The starting design is an 80-residue minibinder that lies against a phage portal protein, using its second and third helices.

Target sequence: MSFDIFFKQNAIKKENKKIVVSERFKDENGNSAKFEIKAISAAEDQILRDACTELKELPKKKGQFAPTLNTTKYLSMLCAACIVYPELGNAELQDSYGVKTKPELLTAMLLPAEYQDLAAEIQNINGFKTQEDLTEEAKN

Starting design: SRRRRELRRMRRAIRRLLRAAGSAEYRRLARFLIRQYRALRRAFERDDANDSELEMAFEALRDNIRRLEDAYDDAEEEDR

Predicted starting complex, target first:
Amino acid sequence: MSFDIFFKQNAIKKENKKIVVSERFKDENGNSAKFEIKAISAAEDQILRDACTELKELPKKKGQFAPTLNTTKYLSMLCAACIVYPELGNAELQDSYGVKTKPELLTAMLLPAEYQDLAAEIQNINGFKTQEDLTEEAKN
Amino acid sequence: SRRRRELRRMRRAIRRLLRAAGSAEYRRLARFLIRQYRALRRAFERDDANDSELEMAFEALRDNIRRLEDAYDDAEEEDR
Repeated sequence: MSFDIFFKQNAIKKENKKIVVSERFKDENGNSAKFEIKAISAAEDQILRDACTELKELPKKKGQFAPTLNTTKYLSMLCAACIVYPELGNAELQDSYGVKTKPELLTAMLLPAEYQDLAAEIQNINGFKTQEDLTEEAKN
Repeated sequence: SRRRRELRRMRRAIRRLLRAAGSAEYRRLARFLIRQYRALRRAFERDDANDSELEMAFEALRDNIRRLEDAYDDAEEEDR
């Protein structure tokens, strides 16, 4: 078939990436531990977006509603879905931070700048362009 | 299963909302719920969806259906 290259088994898989997110977690050799992140499919991303889309009444237009993406919730859900290691679903790990979900664990583990840096890496591996990326492209 | 029964109830509720839409705005919102329902049904029928992500999608659609039903009720009261 002339379109065999589009079959799932023939598609080149986006490779996972290992990154240091925080210097606060050390492995047995004293090196900063690495998170492992992956890309997700557009179908998986749509599930996350739908889970974070709320019908909200417009603040100054009583009786008028719009589908509204909760972007803060979506970002935390996206980050959590793209992390292969550590296992954010591990109950003992969640208990050690006093949380019950993967997104809560992630934001409890990391300092604000660490979380922002992780989110940028996850957007990059999924092919999203950040504002910094777009600004850099505009210089050319 | 409980989720399959809920999907059937959601489909019926959204169809009622689409039929009862009294404005283009409400018809557009009901069509958004149809798209959300279809995406959720596809995710449920595939084996590759994470259970917690799936549960969150069920909760979101459930809440959105209720909100639109409430909006319809409020609109009918204003027309009286």

On binder helix 2, Tyr26 hydrogen-bonds to the backbone of target Gly63, while Leu29 and Phe32 cover a strand surface formed by target Thr53, Leu55, Phe65 and Pro67. Further along, binder Gln36 hydrogen-bonds to the backbone of target Asp50, and Ala43 rests on target Ile47. On binder helix 3, Glu53, Met56 and Ala60 meet target Leu48, Met77 and Ala51, respectively. Binder Asn64 hydrogen-bonds to the backbone of target Thr53 and Leu55, with Arg67 against target Leu55 and Ala71 against target Phe65.

All structures here, and all verdicts on whether a substitution helps, hurts or leaves binding alone, come from computation rather than measurement. Each design is made from and compared with the template, the best design up to that point.

The first design combines Q36M, D48L and M56A, and predicted binding is weaker. Methionine cannot make Gln36's hydrogen bond to the target backbone, and alanine has less reach than Met56 toward target Met77. Binder Asp48, in the loop between the helices, only grazes target Glu44 in the template. The new complex cannot be modelled reliably, and no one substitution can be blamed.

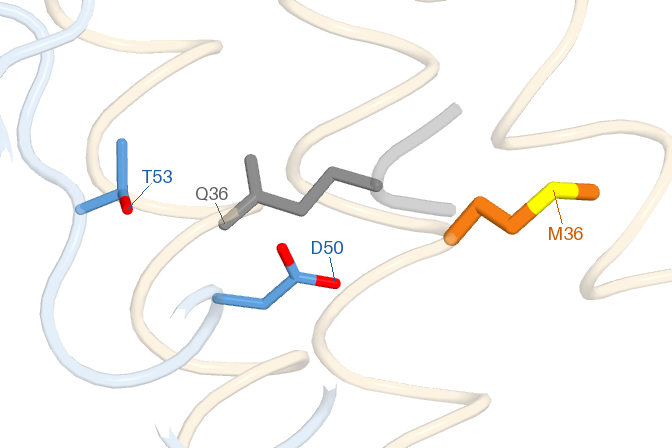
Q36M laid onto the template's pose near target Asp50 and Thr53, with the old side chain gray, the new one orange and target residues blue. These views use one predicted model apiece and draw its polar contacts as dashes; the discussion ignores those that don't recur across predictions.

D48L alone is predicted to destabilize the complex. The pose is again uncertain, and the aspartate's faint contact with target Glu44 offers little explanation. It may help shape the binder's loop, as aspartates often do.

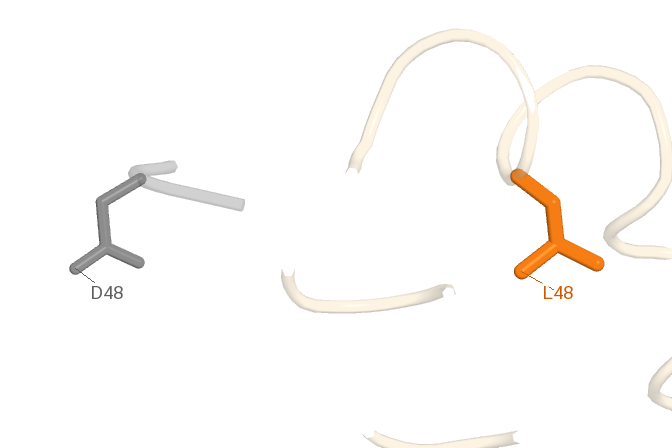
D48L laid onto the template's pose, with no target residue near enough to be drawn.

With F32H, predicted binding is weaker. Binder Phe32 spreads its ring over target Thr53, Leu55 and Pro67. The histidine design has no dependable pose, but a smaller, more polar ring plausibly suits this largely hydrophobic patch less well.

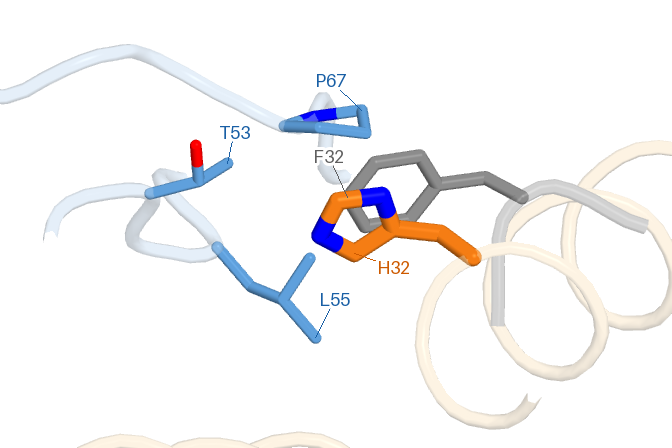
F32H beside target Thr53, Leu55 and Pro67.

E25H is predicted to stabilize the complex greatly. On binder helix 2, Glu25 hardly reaches target Phe65, whereas histidine lies against target Gln64 and Phe65 and hydrogen-bonds to the Phe65 backbone. Binder Ala57 also comes into contact with target Ala51. The ring probably succeeds by offering both a flat packing face and a polar nitrogen for the strand's backbone. This design becomes the template.

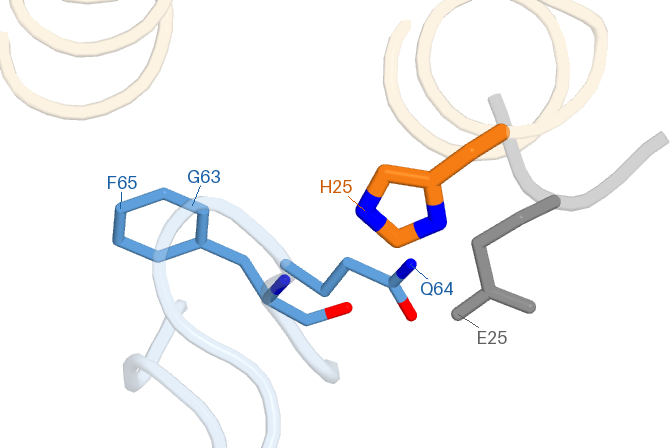
E25H with target Gly63, Gln64 and Phe65.

D48L, now alongside His25, gives much weaker predicted binding. Binder Asp48 brushes target Glu44 and Ile47 in this template, and the leucine version yields no trustworthy pose. Having a hydrophobic target residue nearby is apparently not enough to favor leucine in this loop as it stands.

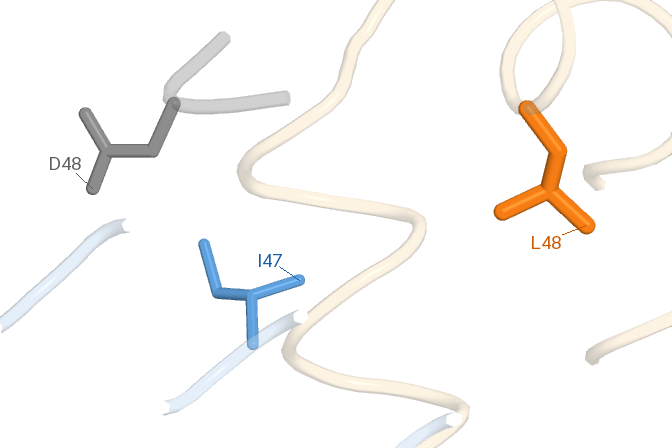
D48L laid onto the template's pose near target Ile47.

L33V, on binder helix 2, is predicted to destabilize the complex severely. Leucine and valine both make only marginal contact with target Leu55, and binder Ala57 loses touch with target Ala51. These small differences hardly account for the drop. Valine is shorter and less comfortable in a helix, so the cost may lie within the binder.

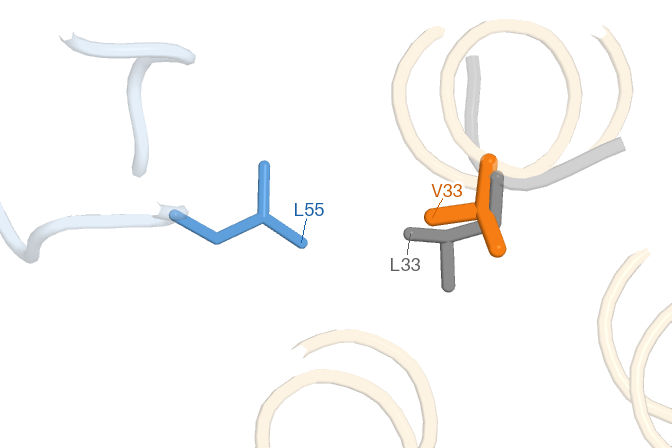
L33V next to target Leu55.

Predicted binding is weaker with D48N. Asparagine keeps the shape of binder Asp48 without its charge, but the light contacts with target Glu44 and Ile47 do not persist. Binder Met56 gains a contact with target Lys73. The contacts give no clear reason for the decline.

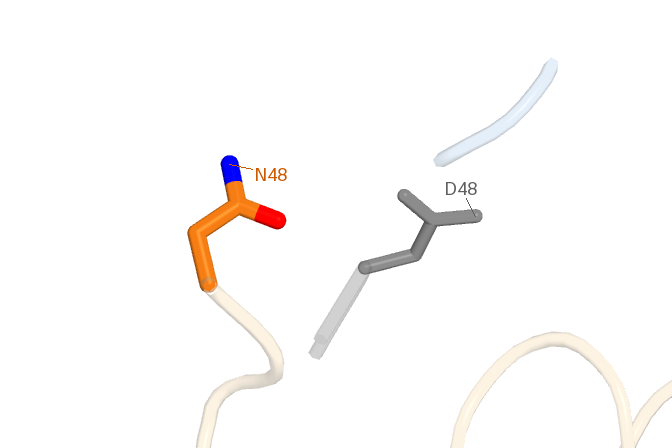
D48N with the old binder laid onto the new pose and no target residue close enough to be drawn.

E53I, on binder helix 3, is predicted to destabilize the complex. Glu53 leans on target Leu48, and isoleucine extends that contact to target Glu44, Ile47 and Ala81. Binder Ser52 gains a hydrogen bond to target Lys102 and Arg67 meets target Glu54, while Ala57 parts from target Ala51 and Asn64 from target Glu54. This rearrangement suggests that the branched side chain shifts how the helix sits.

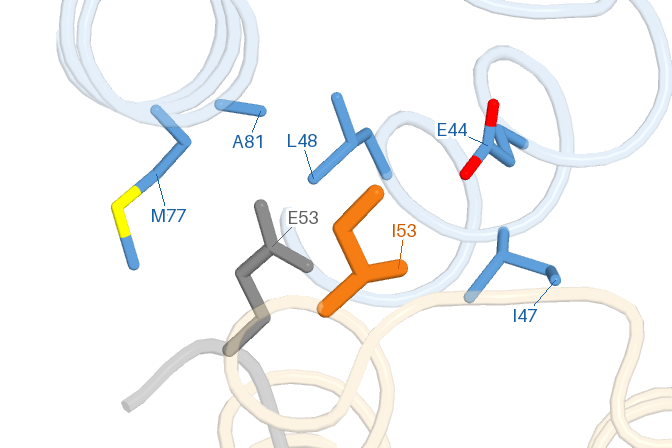
E53I among target Glu44, Ile47, Leu48, Met77 and Ala81.

E53F makes predicted binding much weaker. The ring reaches the same target residues as isoleucine, and the contact between binder Ala57 and target Ala51 again disappears. Although the site looks inviting for a hydrophobic group, both replacements fare worse than glutamate. A slim, flexible side chain may fit between the helices more easily.

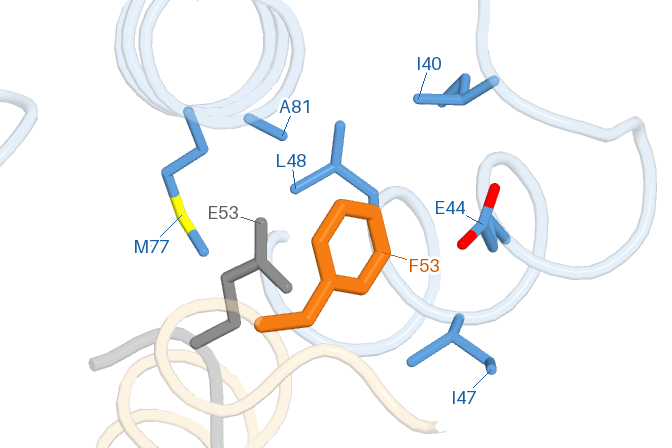
E53F surrounded by target Ile40, Glu44, Ile47, Leu48, Met77 and Ala81.

For L33I, predicted binding is far weaker. Isoleucine makes firmer contact with target Leu55 than binder Leu33 does, so lost contact is not the explanation. Like valine, it branches close to the backbone, which may disturb the helix or its packing within the binder.

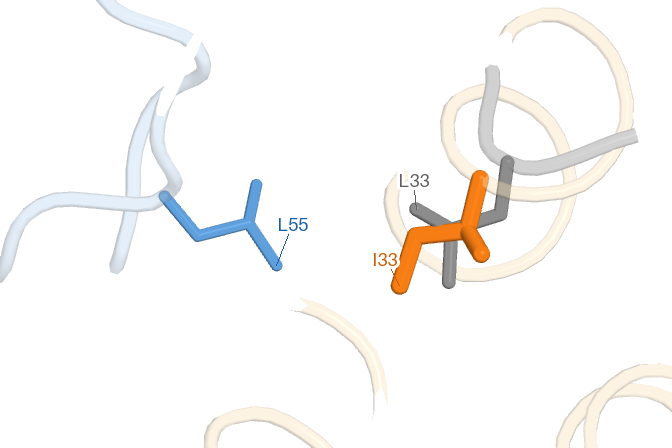
L33I against target Leu55.

Together, A43E, A49G and L68I are predicted to destabilize the complex sharply. Binder Glu43 still touches target Ile47, but glycine at loop position 49 gives up alanine's contact with that residue. Binder Ile68 sits more firmly on target Leu55 than Leu68 does. Salt bridges form from binder Arg35 to target Asp50 and from binder Glu78 to target Lys62, while Ala57 and Asn64 lose their packing with target Ala51 and Glu54. A charge beside Ile47 or a floppier loop could be responsible, but the effects cannot be separated.

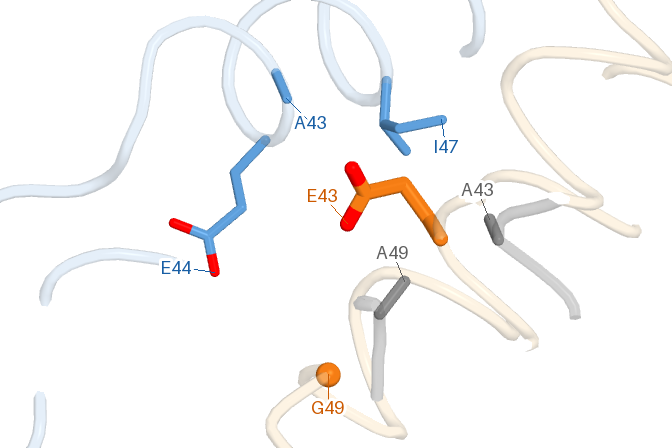
A43E and A49G near target Ala43, Glu44 and Ile47.

L33S leaves predicted binding much weaker. Binder Leu33 only skims target Leu55, yet with serine the complex has no reliable pose. Valine, isoleucine and serine all favor helices less than leucine does and all differ from it in shape, so a structural role for Leu33 would fit all these results.

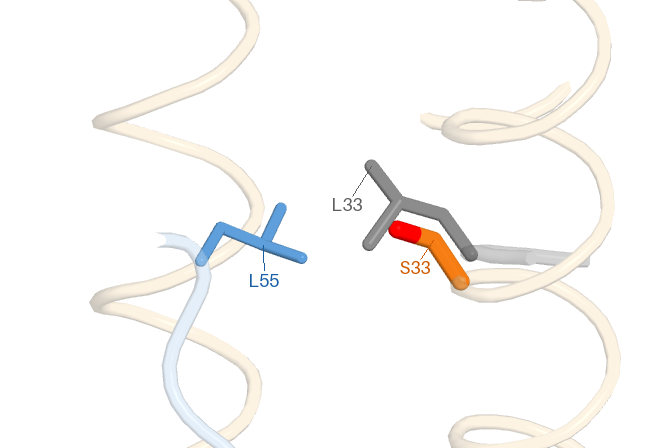
L33S near target Leu55.

With A39N, predicted binding is much stronger. Ala39, on binder helix 2, scarcely touches target Asp50, while asparagine is long enough to hydrogen-bond to it. A neutral donor is a natural partner for this acidic residue and probably explains much of the gain. Binder Asp48 also settles against target Ala43, and Arg67 contacts target Glu54 and forms a salt bridge with it. The Ala57 contact with target Ala51 is lost here too, so that loss alone is a poor guide to outcome. The template now carries His25 and Asn39.

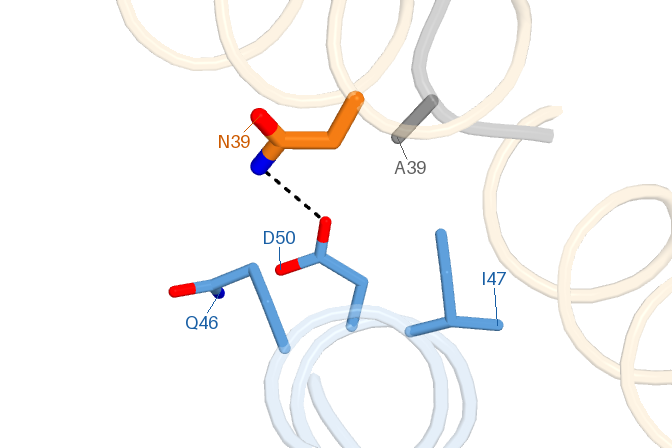
A39N with target Gln46, Ile47 and Asp50.

L40H is predicted to destabilize the complex markedly. Binder Leu40 just reaches target Ile47, whereas histidine lies against target Ala51. Binder Arg35, Gln36 and Met56 gain interactions with target Asp50, Thr53 and Pro103, respectively. However, binder Ala43 and Ala49 both leave target Ile47, and Asp48 leaves target Ala43. The polar ring may pry this end of the binder away from the target helix.

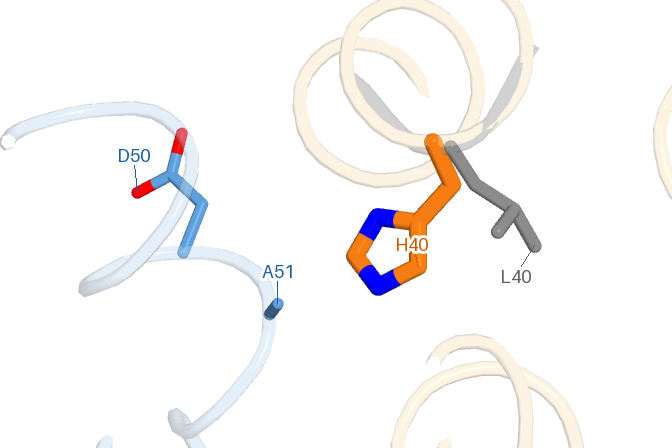
L40H near target Asp50 and Ala51, with the old binder laid onto the new pose.

Predicted binding is far weaker for A43M. Methionine touches target Ile47 just as binder Ala43 does, but its neighbors lose contacts: binder Asp48 with target Ala43, Ala49 with target Ile47, and Glu53 with target Glu44. The longer side chain probably acts as a spacer where the surfaces need to be close. That reading also fits the earlier design containing A43E.

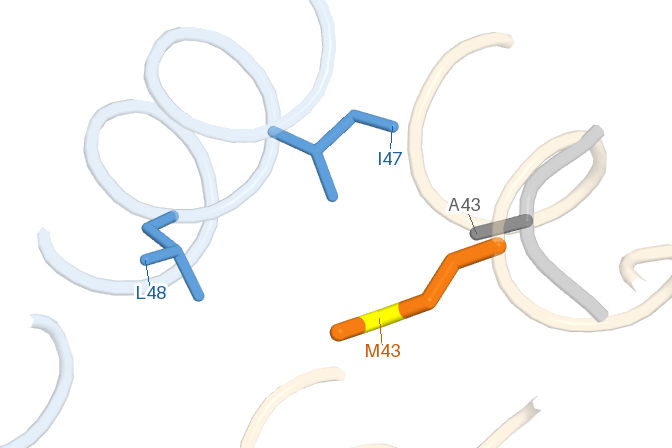
A43M beside target Ile47 and Leu48, with the old binder laid onto the new pose.

The combination Y26Q, F32M and N50R is predicted to destabilize the complex heavily. Binder Tyr26 only lightly touches target Gly63 in this template, and glutamine finds no lasting partner. Met32 keeps target Leu55 and Pro67 but misses Thr53, which the phenylalanine covers. In the binder loop, Asn50 grazes target Glu44, whereas arginine brings positive charge near target Lys38 and Lys102. Binder Gln36 loses its hydrogen bond to the target Asp50 backbone, and Asp48 and Ala49 lose their packing. Repulsion and reduced coverage are both plausible causes, though neither is isolated.

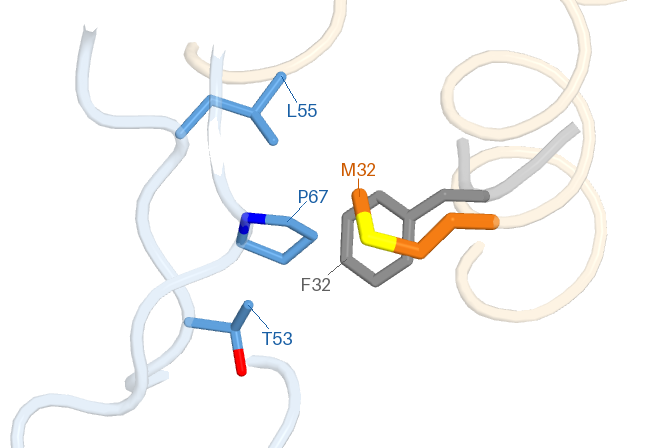
F32M over target Thr53, Leu55 and Pro67.

R67K leaves predicted binding about the same. On binder helix 3, lysine keeps arginine's salt bridge to target Glu54 and its contact with target Leu55, trading packing against Glu54 for a hydrogen bond to the Leu55 backbone. Either long, positive side chain seems to serve. The template retains Arg67.

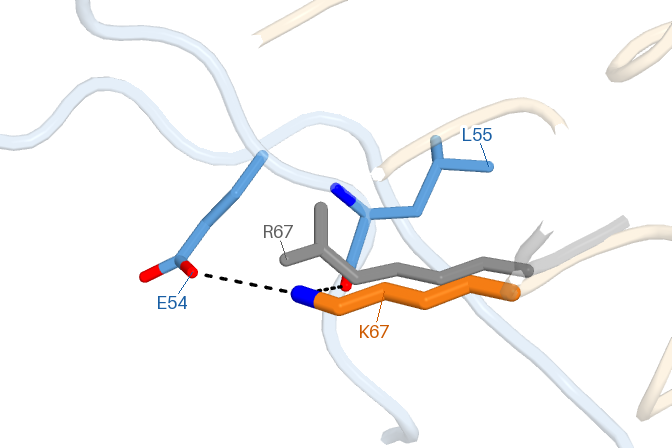
R67K with target Glu54 and Leu55.

With D48L, N50D and S52E together, predicted binding is stronger. Binder Leu48 rests on target Glu44, where the aspartate rested on target Ala43. Binder Asp50 exchanges asparagine's slight contact with Glu44 for a salt bridge to target Lys102. Binder Ser52 has no consistent partner, but glutamate lies along target Thr101 and Lys102 and hydrogen-bonds to the Lys102 backbone. Elsewhere, binder Met56 reaches target Thr101, Ala57 regains target Ala51, and Ala49 leaves target Ile47. Binder Glu53 moves off target Glu44, relieving a close approach of negative charges.

Acidic residues near target Lys102 make chemical sense, and contrast with the arginine tried at binder position 50. Still, no substitution here can take individual credit. D48L alone is unfavorable in earlier templates, so it may either benefit from its new surroundings or be a cost that the others outweigh. All three are carried forward.

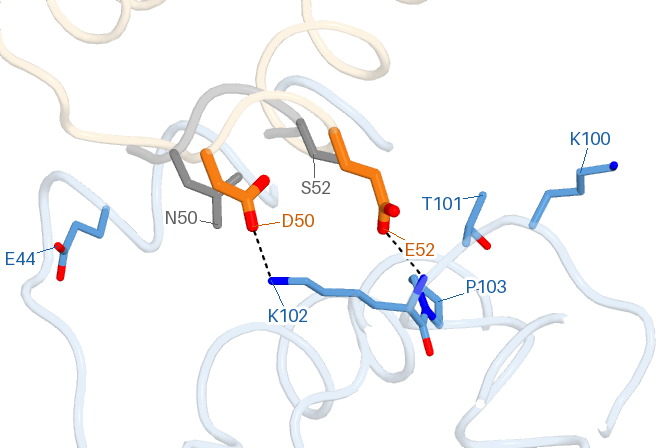
S52E and N50D near target Glu44, Lys100, Thr101, Lys102 and Pro103.

This last template is the best design overall, carrying E25H, A39N, D48L, N50D and S52E. Its predicted binding is much stronger than that of the starting design, and its interface is modelled with confidence.

Final design: SRRRRELRRMRRAIRRLLRAAGSAHYRRLARFLIRQYRNLRRAFERDLADDEELEMAFEALRDNIRRLEDAYDDAEEEDR

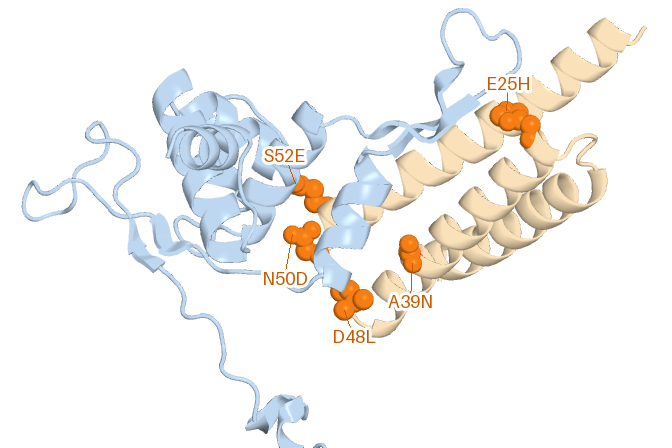
The final complex, with the target pale blue, the binder pale orange and side chains that differ from the start shown as orange spheres.

The predictions favor a binder that covers the target's strand surface and hydrogen-bonds to its backbone. Binder Phe32 supplies a hydrophobic ring over target Thr53, Leu55 and Pro67, with Leu29 and Ala71 against target Phe65. His25 and Asn64 provide polar groups for the strand backbone, and arginine or lysine at binder position 67 suits target Glu54 and Leu55.

Along the target helix, the models favor neutral hydrogen-bond donors, binder Gln36 and Asn39, at target Asp50. Alanines at binder positions 43, 57 and 60 allow a close approach to target Ile47 and Ala51, while Met56 reaches target Met77 and Thr101. Near target Lys102, acidic residues at binder positions 50 and 52 are favored as part of a set with Leu48.

The predictions argue against histidine at binder position 32, bulk at 43, large hydrophobic replacements for Glu53 and probably positive charge at 50. They also discourage changing Asp48 on its own, or replacing Leu33 or Leu40 merely because they contact the target so lightly. On this target, added contact does not by itself mean stronger predicted binding, and the clearest gains come from polar side chains that reach a specific hydrogen-bonding partner.